# Mutating a minibinder against a COX assembly protein

The target was the COX assembly mitochondrial protein from leotiomyceta.

Target sequence: MATETPSRPASLRNPMPLSAAQESEVKQLYYKRVRGLCAPEIKAFAECAVNRTVTATWICRTQRLAMNACMVAHAKPEEEDRAREEWFATHEERKRVRQEELAKVEERRAEVIRLMREDEKRPR

Starting binder sequence: DSELKRVLKEIAKLDKRILPPALADNPFPDAGKERKKYKKLRKKLKDIAERLEDEKSDDKRVRKIYRMVMDAIDNVDSFLWLLKLMS

Modelled complex:
């Protein structure tokens, strides 16, 4: 009796555990994706709502409801899963870029220390 | 009566503080700080709403002010959700 157990992609169905810092990166990417999908609605609400008083916030109800509807439609586990997939797809490039930036910071720090030591040798 | 007058003064005091910062050119440079500010505002609005609910359900003026405060809470909630997405 053959039981069909579908083979799952190793990267999607058996993902390696992520650190807390990595989970935070995934969450930030998820937020960025939702903001991008709802950008027109967010802009419309923000432009209407800026500097309005409590008694005047009713005026922006249409824009608020449109923004909320868009965000509800996209702020779902499926979109977070897509953000996780994007995170994995871009992880090695982001790691390389971060390492390059840290090296630049270390070079700048070393140069500052060198200049400080030269200044200490000056008579004054 | 005197409580309603006190509530109206609190609402007027909060009036300009409910508004979000300008969004047109700036995407919330400190979303975490803004979230704390609006969470505190939400709590103040909710306390006012509870006091209005306790005072008089049959008074037309009280019901109108209650709906206004609840609408402001809804706006703050939507803005808090937006700020979360900007963090």

All structures and binding effects described here were predicted by computation, not measured in a laboratory.

## Trial 1

When Asp25→Asn/Leu85→Phe was introduced into the starting binder, predicted binding improved. Leu85, on the binder's third helix, had packed against target Tyr31, Val34, Arg35 and Met71. Phenylalanine gave up the Arg35 packing but kept a backbone hydrogen bond to it, and also reached target Tyr30 and Ala75.

The larger ring probably filled this mostly hydrophobic patch better, since binder loop residue 25 made no lasting contact in either form, but the mutations were not tested separately. Both were carried forward into the incumbent, the best design so far.

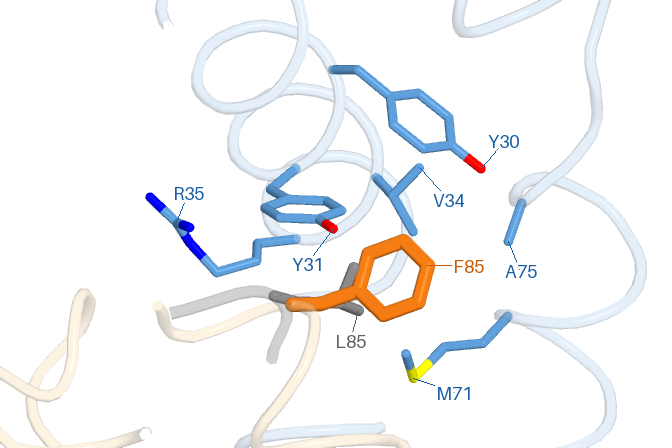
Leu85→Phe, with the old side chain gray, the new one orange and target residues, including Tyr30, Tyr31 and Met71, blue. Throughout, dashed lines are the polar contacts of just the one model drawn; only those that persist from model to model count as bonds in the text.

## Trial 2

As a variant of the incumbent, Leu41→His/Ser78→Ile was predicted to be a far weaker binder. Binder Leu41, on the second helix, had packed against target Val54, while Ser78, on the third, had hydrogen-bonded to target Asn68. Isoleucine lacks a hydroxyl and histidine is more polar than leucine, so either mutation could have contributed. The variant could not be reliably placed on the target and was discarded.

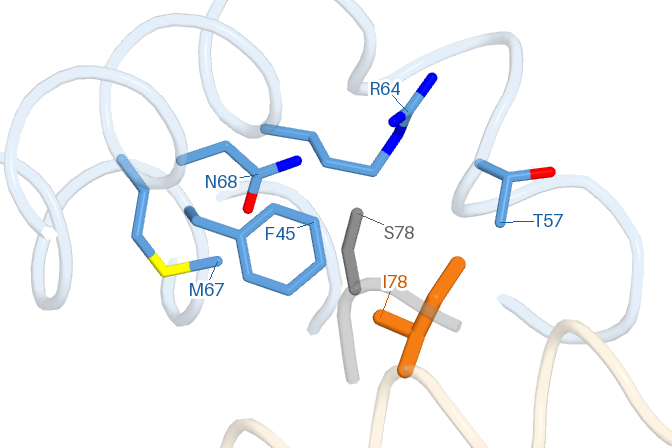
Ser78→Ile beside target Arg64, Met67 and Asn68.

## Trial 3

When Asp71→His/Phe85→Tyr was put into the binder, computed affinity fell sharply. Binder Asp71 had rested against target Trp58, and Phe85 had occupied the patch around target Val34. The mutations removed a negative charge and added a hydroxyl, but without a dependable complex their effects could not be traced. Neither was kept.

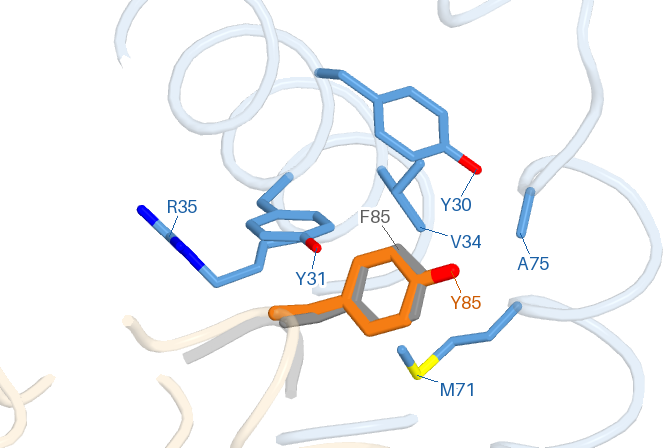
Phe85→Tyr among target Tyr30, Tyr31, Val34 and Met71.

## Trial 4

Modelling indicated that Leu19→Ile/Leu45→Gln/Phe85→Leu greatly weakened the interface. Binder Leu19 and Leu45 had only grazed target Val50 and Val54, respectively. Restoring leucine at 85 may have sacrificed the ring's reach, but that alone hardly explained why no clear binding mode emerged, since the starting design also had Leu85. The incumbent stood.

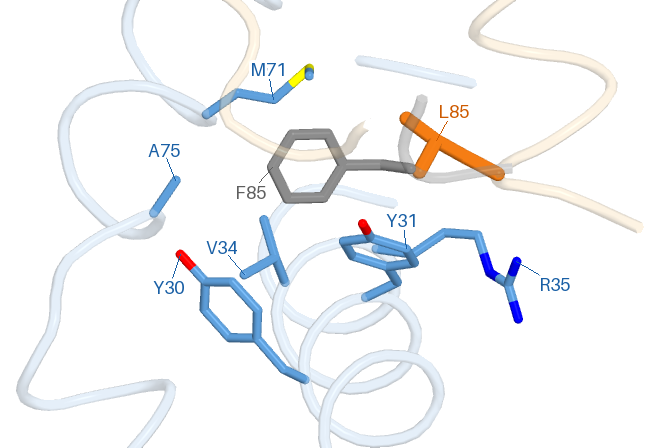
Phe85→Leu among target Tyr30, Val34, Met71 and Ala75.

## Trial 5

With Ile11→Val/Phe85→Arg, the binder was expected to bind much worse. Binder Ile11 had merely brushed target Thr55, whereas Phe85 had packed extensively. Bringing a charge into the ring's largely nonpolar site seemed the likelier cause, although the variant's placement was uncertain. Both mutations were dropped.

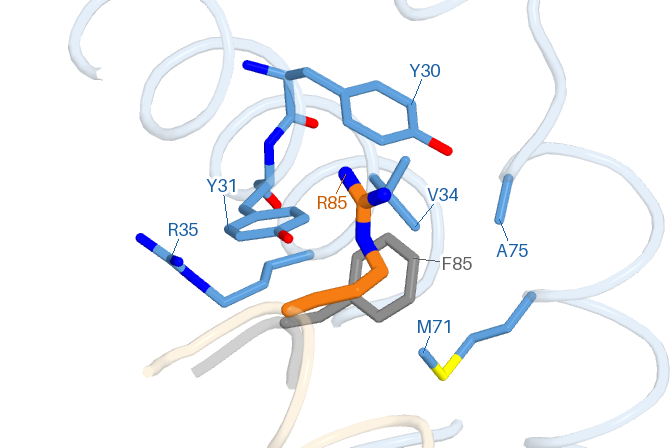
Phe85→Arg, overlaid on the incumbent's pose, near target Tyr31, Val34 and Arg35.

## Trial 6

Introducing Arg17→Val/Lys84→Phe severely weakened predicted binding. Binder Arg17, on the first helix, had hydrogen-bonded to target Asn51, and binder Lys84 had lain against target Tyr31. A valine side chain cannot form such a bond, which may have mattered, but the new contacts could not be established. The incumbent was retained.

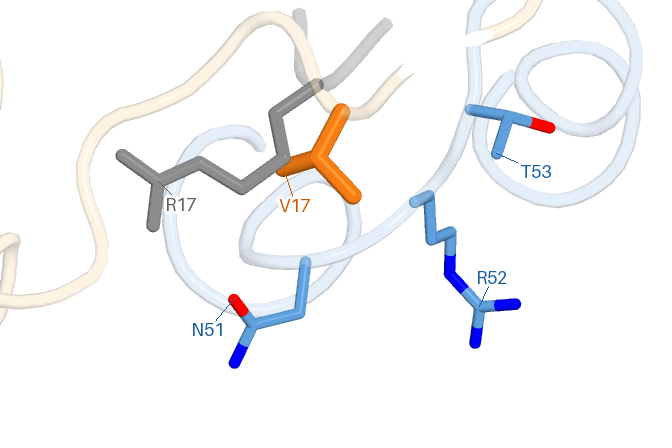
Arg17→Val beside target Asn51, Arg52 and Thr53.

## Trial 7

The Ala72→Glu/Asp74→Glu variant was modelled as a much weaker binder than the incumbent. On the binder's third helix, Ala72 had lightly touched target Val54 and Thr57, and Asp74 had packed against target Arg64. A long, charged glutamate perhaps fitted poorly where a methyl group had been. No trustworthy arrangement was found, and the pair was rejected.

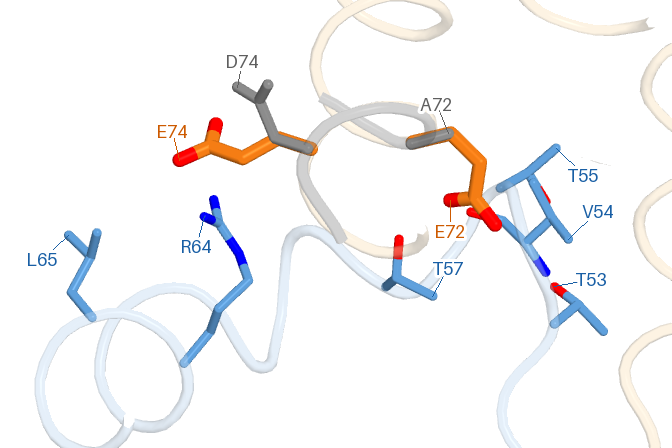
Ala72→Glu/Asp74→Glu, overlaid on the incumbent's pose, near target Val54, Thr57 and Arg64.

## Trial 8

With Leu14→Phe/Leu45→Arg in the binder, predicted affinity dropped steeply. Both binder leucines had sat at the fringe of target Val54. Extra bulk and charge beside this nonpolar residue may have been disruptive, though such marginal contacts did little to explain the lack of a well-defined complex. Neither mutation was adopted.

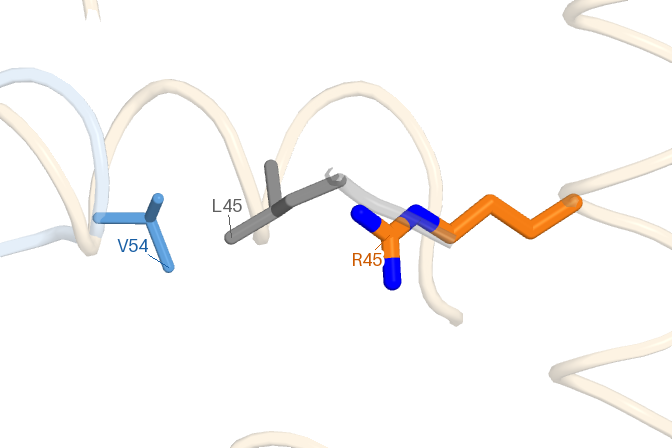
Leu45→Arg, overlaid on the incumbent's pose, near target Val54.

## Trial 9

According to the model, Pro21→Ile/Leu41→Gln/Leu82→Phe weakened the interface greatly. Binder Pro21 had made no persistent contact, but Leu41 had packed against target Val54 and Leu82 against target Ile42. Polarity at 41 or crowding at 82 could have spoiled this hydrophobic packing. The variant had no reliable orientation and was set aside.

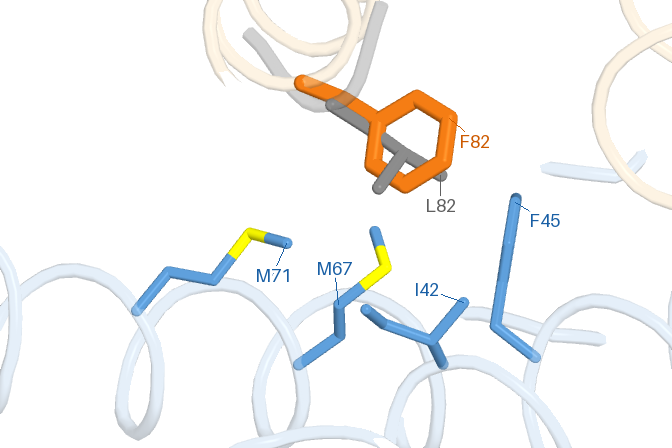
Leu82→Phe among target Ile42, Phe45, Met67 and Met71.

## Trial 10

After Ile18→Val/Asp74→Asn, the binder was predicted to bind far worse. Binder Ile18 had packed against target Val54 and Thr57 and shared a backbone hydrogen bond with target Arg52. Valine shortened that side chain, while asparagine removed a negative charge beside target Arg64. Either small change might have mattered, but the resulting geometry was unclear. The incumbent remained.

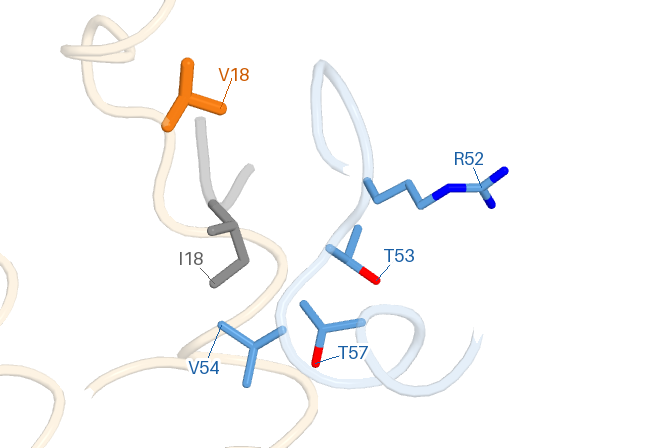
Ile18→Val, overlaid on the incumbent's pose, near target Arg52, Val54 and Thr57.

## Trial 11

When Lys16→Glu/Met68→Ile/Leu82→Ile was introduced, computed binding weakened sharply. The backbone of binder Lys16 had hydrogen-bonded to that of target Val54, while binder Met68 and Leu82 had packed against target Thr55 and Ile42, respectively. Isoleucine branches close to the backbone and may have reached these partners poorly, though the charge reversal could also have contributed. No credible complex resulted, and nothing was kept.

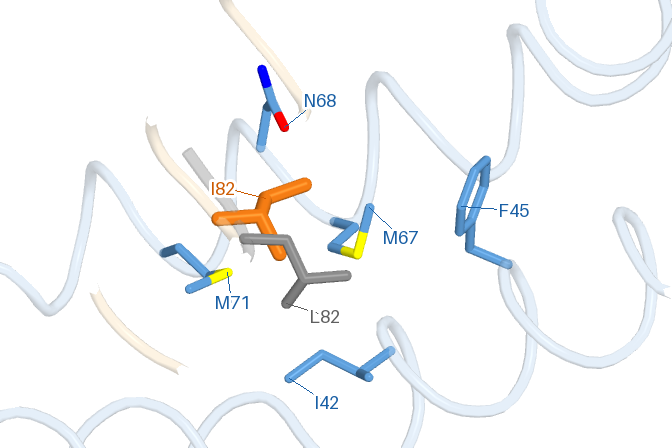
Leu82→Ile among target Ile42, Phe45, Met67 and Met71.

## Trial 12

As a variant of the incumbent, Leu8→Ile/Pro20→Ala/Ser87→Gln was predicted to be a far stronger binder. Binder Ile8 packed against target Val54, where leucine had made no steady contact. At the binder's C terminus, Gln87 packed against target Tyr31, which serine had only skimmed. Binder Ala20 lost proline's faint contact with target Val50.

The binder also shifted. Its Asp15 released target Thr53 and Val54, while its Leu19, Leu23 and Pro27 gained packing against target Phe45, Glu47 and Arg35, respectively. Replacing a rigid proline may have let the first helix settle differently, but no mutation could be credited alone. All three entered the new incumbent.

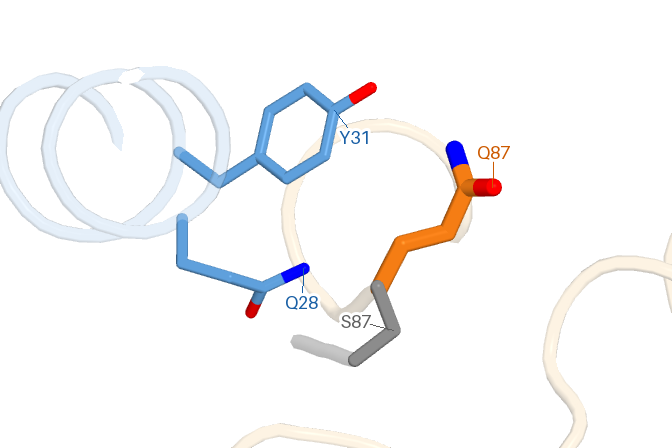
Ser87→Gln beside target Gln28 and Tyr31.

## Trial 13

When Glu34→Ala/Phe85→Tyr was put into the binder, predicted affinity fell. Binder residue 34 had no stable target contact before or after. Tyr85 kept all of phenylalanine's partners, but binder Trp81 lost target Ala75, and binder Asp74 lost its backbone hydrogen bond to target Arg64. Accommodating the hydroxyl may have nudged the third helix. The pair was discarded.

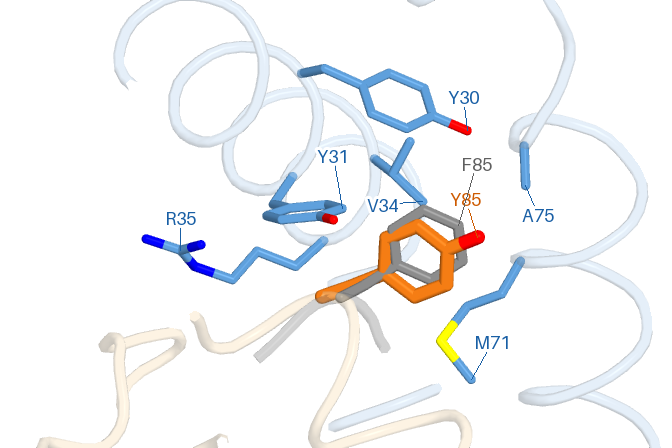
Phe85→Tyr among target Tyr30, Tyr31, Met71 and Ala75.

## Trial 14

Modelling suggested that Ala22→Leu/Leu23→Lys/Trp81→Phe severely weakened the interface. Binder Leu22 gained packing against target Ile42, Phe45 and Ala46, but Lys23 lost target Glu47, and Phe81 exchanged target Ala75 for Met71. Binder Leu19 also lost target Phe45 and Val50, suggesting that the enlarged residue 22 had displaced a useful neighbour. The incumbent stayed.

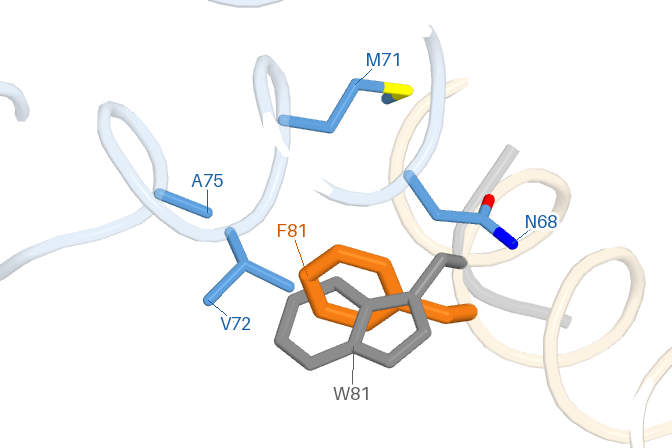
Trp81→Phe beside target Met71, Val72 and Ala75.

## Trial 15

With Leu19→Met/Lys84→Arg/Phe85→Tyr, the binder was expected to bind far worse. Binder Met19 retained target Ala46, Ala49 and Val50 but lost Phe45, while residue 84 remained peripheral. The losses at binder Asp74 and Trp81 from trial 13 recurred, and binder Leu82 lost target Met67. Methionine's unbranched shape may have compounded a cost from tyrosine. None was retained.

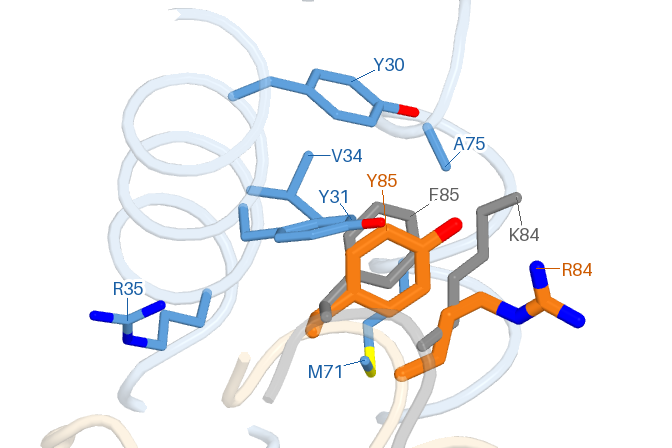
Lys84→Arg/Phe85→Tyr near target Tyr31, Val34 and Met71.

## Trial 16

When Ala12→Arg/Asn75→Leu was introduced, predicted binding stayed about the same. Binder Arg12 newly reached target Thr53, and residue 75 switched from target Arg64 to Val54, a natural partner for leucine. Binder Asp71 gained contact with target Thr57, but binder Leu19 lost target Phe45. Gains and losses apparently balanced, and the incumbent was unchanged.

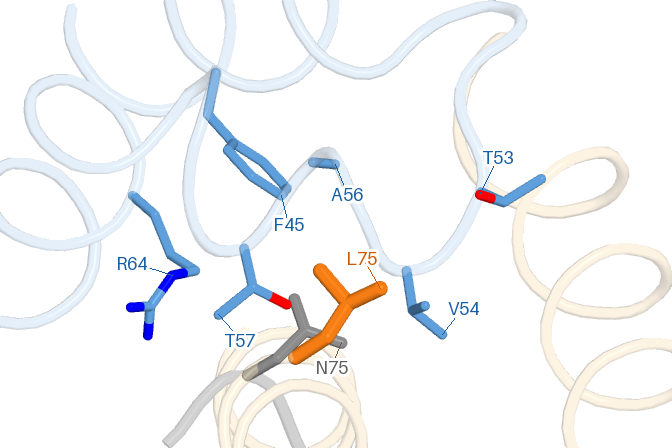
Asn75→Leu near target Val54, Thr57 and Arg64.

## Trial 17

The Ile8→Val/Ala22→Ile/Met86→Glu variant was computed to be a much weaker binder. Binder Val8 still packed against target Val54, Ile22 remained marginal, and Glu86 formed a salt bridge with target Arg35. Binder Pro27 lost that same arginine, and binder Asp74 its backbone bond to target Arg64. These mixed changes did not explain so large a decline. The variant was rejected.

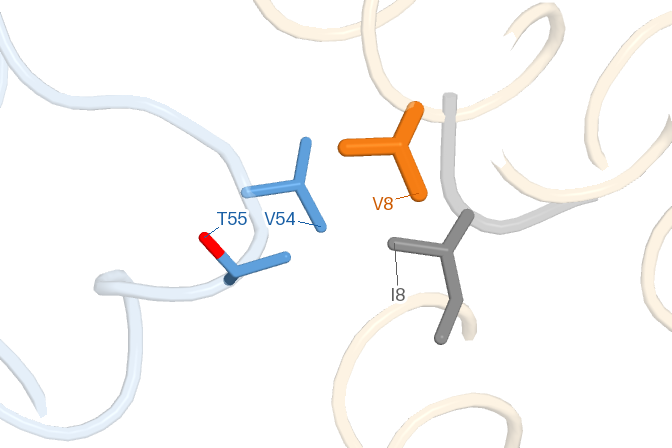
Ile8→Val beside target Val54 and Thr55.

## Trial 18

With Leu23→Asp/Phe85→Leu in the binder, modelled affinity fell steeply. Binder Asp23 lost target Ala46 and Glu47, plausibly through repulsion between the acids, while Leu85 no longer reached target Tyr30 or Ala75. The binder moved, separating its Leu19 from target Phe45. Neither mutation was carried forward.

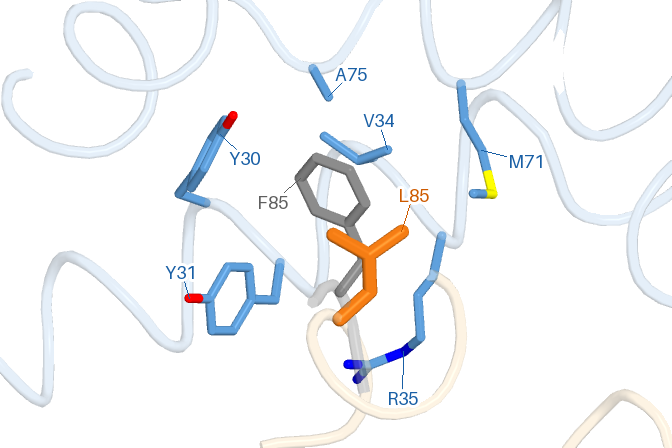
Phe85→Leu among target Tyr30, Tyr31, Val34 and Ala75.

## Trial 19

The model indicated that Ile8→Val/Leu19→Arg greatly weakened the interface. Binder Leu19 had covered target Phe45, Ala46, Ala49 and Val50, but arginine held none of them, probably because its charge suited that nonpolar surface poorly. The binder repositioned, and its Val8 lost target Val54. The incumbent was kept.

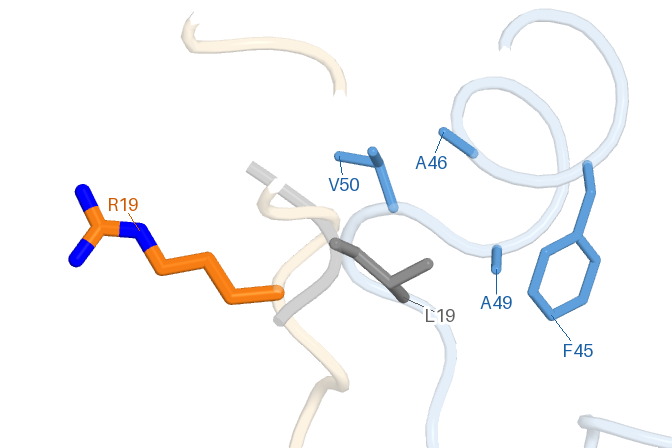
Leu19→Arg near target Phe45, Ala46, Ala49 and Val50.

## The final design and its lessons

The best design came from trial 12 and carried Leu8→Ile/Pro20→Ala/Asp25→Asn/Leu85→Phe/Ser87→Gln. It was predicted to bind far better than the starting design, through a confidently modelled interface.

Final binder sequence: DSELKRVIKEIAKLDKRILAPALANNPFPDAGKERKKYKKLRKKLKDIAERLEDEKSDDKRVRKIYRMVMDAIDNVDSFLWLLKFMQ

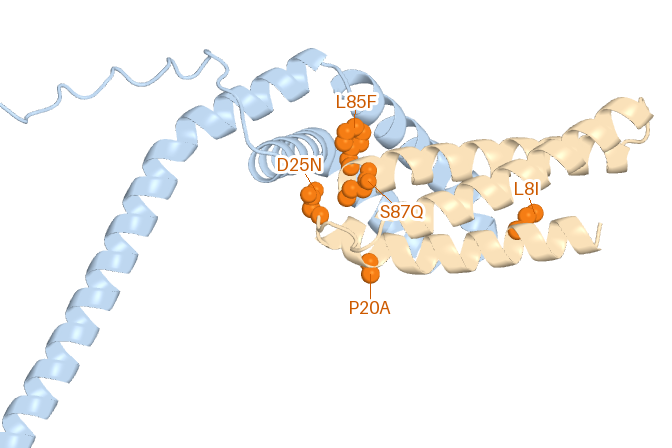
The final complex, with the target pale blue, the binder pale orange and side chains that differ from the start as orange spheres.

The predictions favored hydrophobic packing against the target's helices. On the binder's third helix, this meant phenylalanine at 85 against target Tyr30, Tyr31, Val34, Met71 and Ala75, supported by binder Phe79, Trp81 and Leu82. On the first helix, it meant leucines at 19 and 23 along the target surface from Phe45 to Val50, and isoleucine at 8 against target Val54. Polar binder residues completed the interface: Asp74, Asn75 and Ser78 met target Arg64, Asn25 hydrogen-bonded to target Arg35, and Gln87 lay against target Tyr31.

Because mutations always came in groups, individual preferences remained inferences. Within that limit, the predictions disfavored charge at binder positions 19, 23 and 85, tyrosine or leucine at 85, bulk at 22, and replacing Leu82. They favored preserving the shape of the nonpolar side chains at 19, 82 and 85, with hydrogen-bonding groups beside the target's arginines.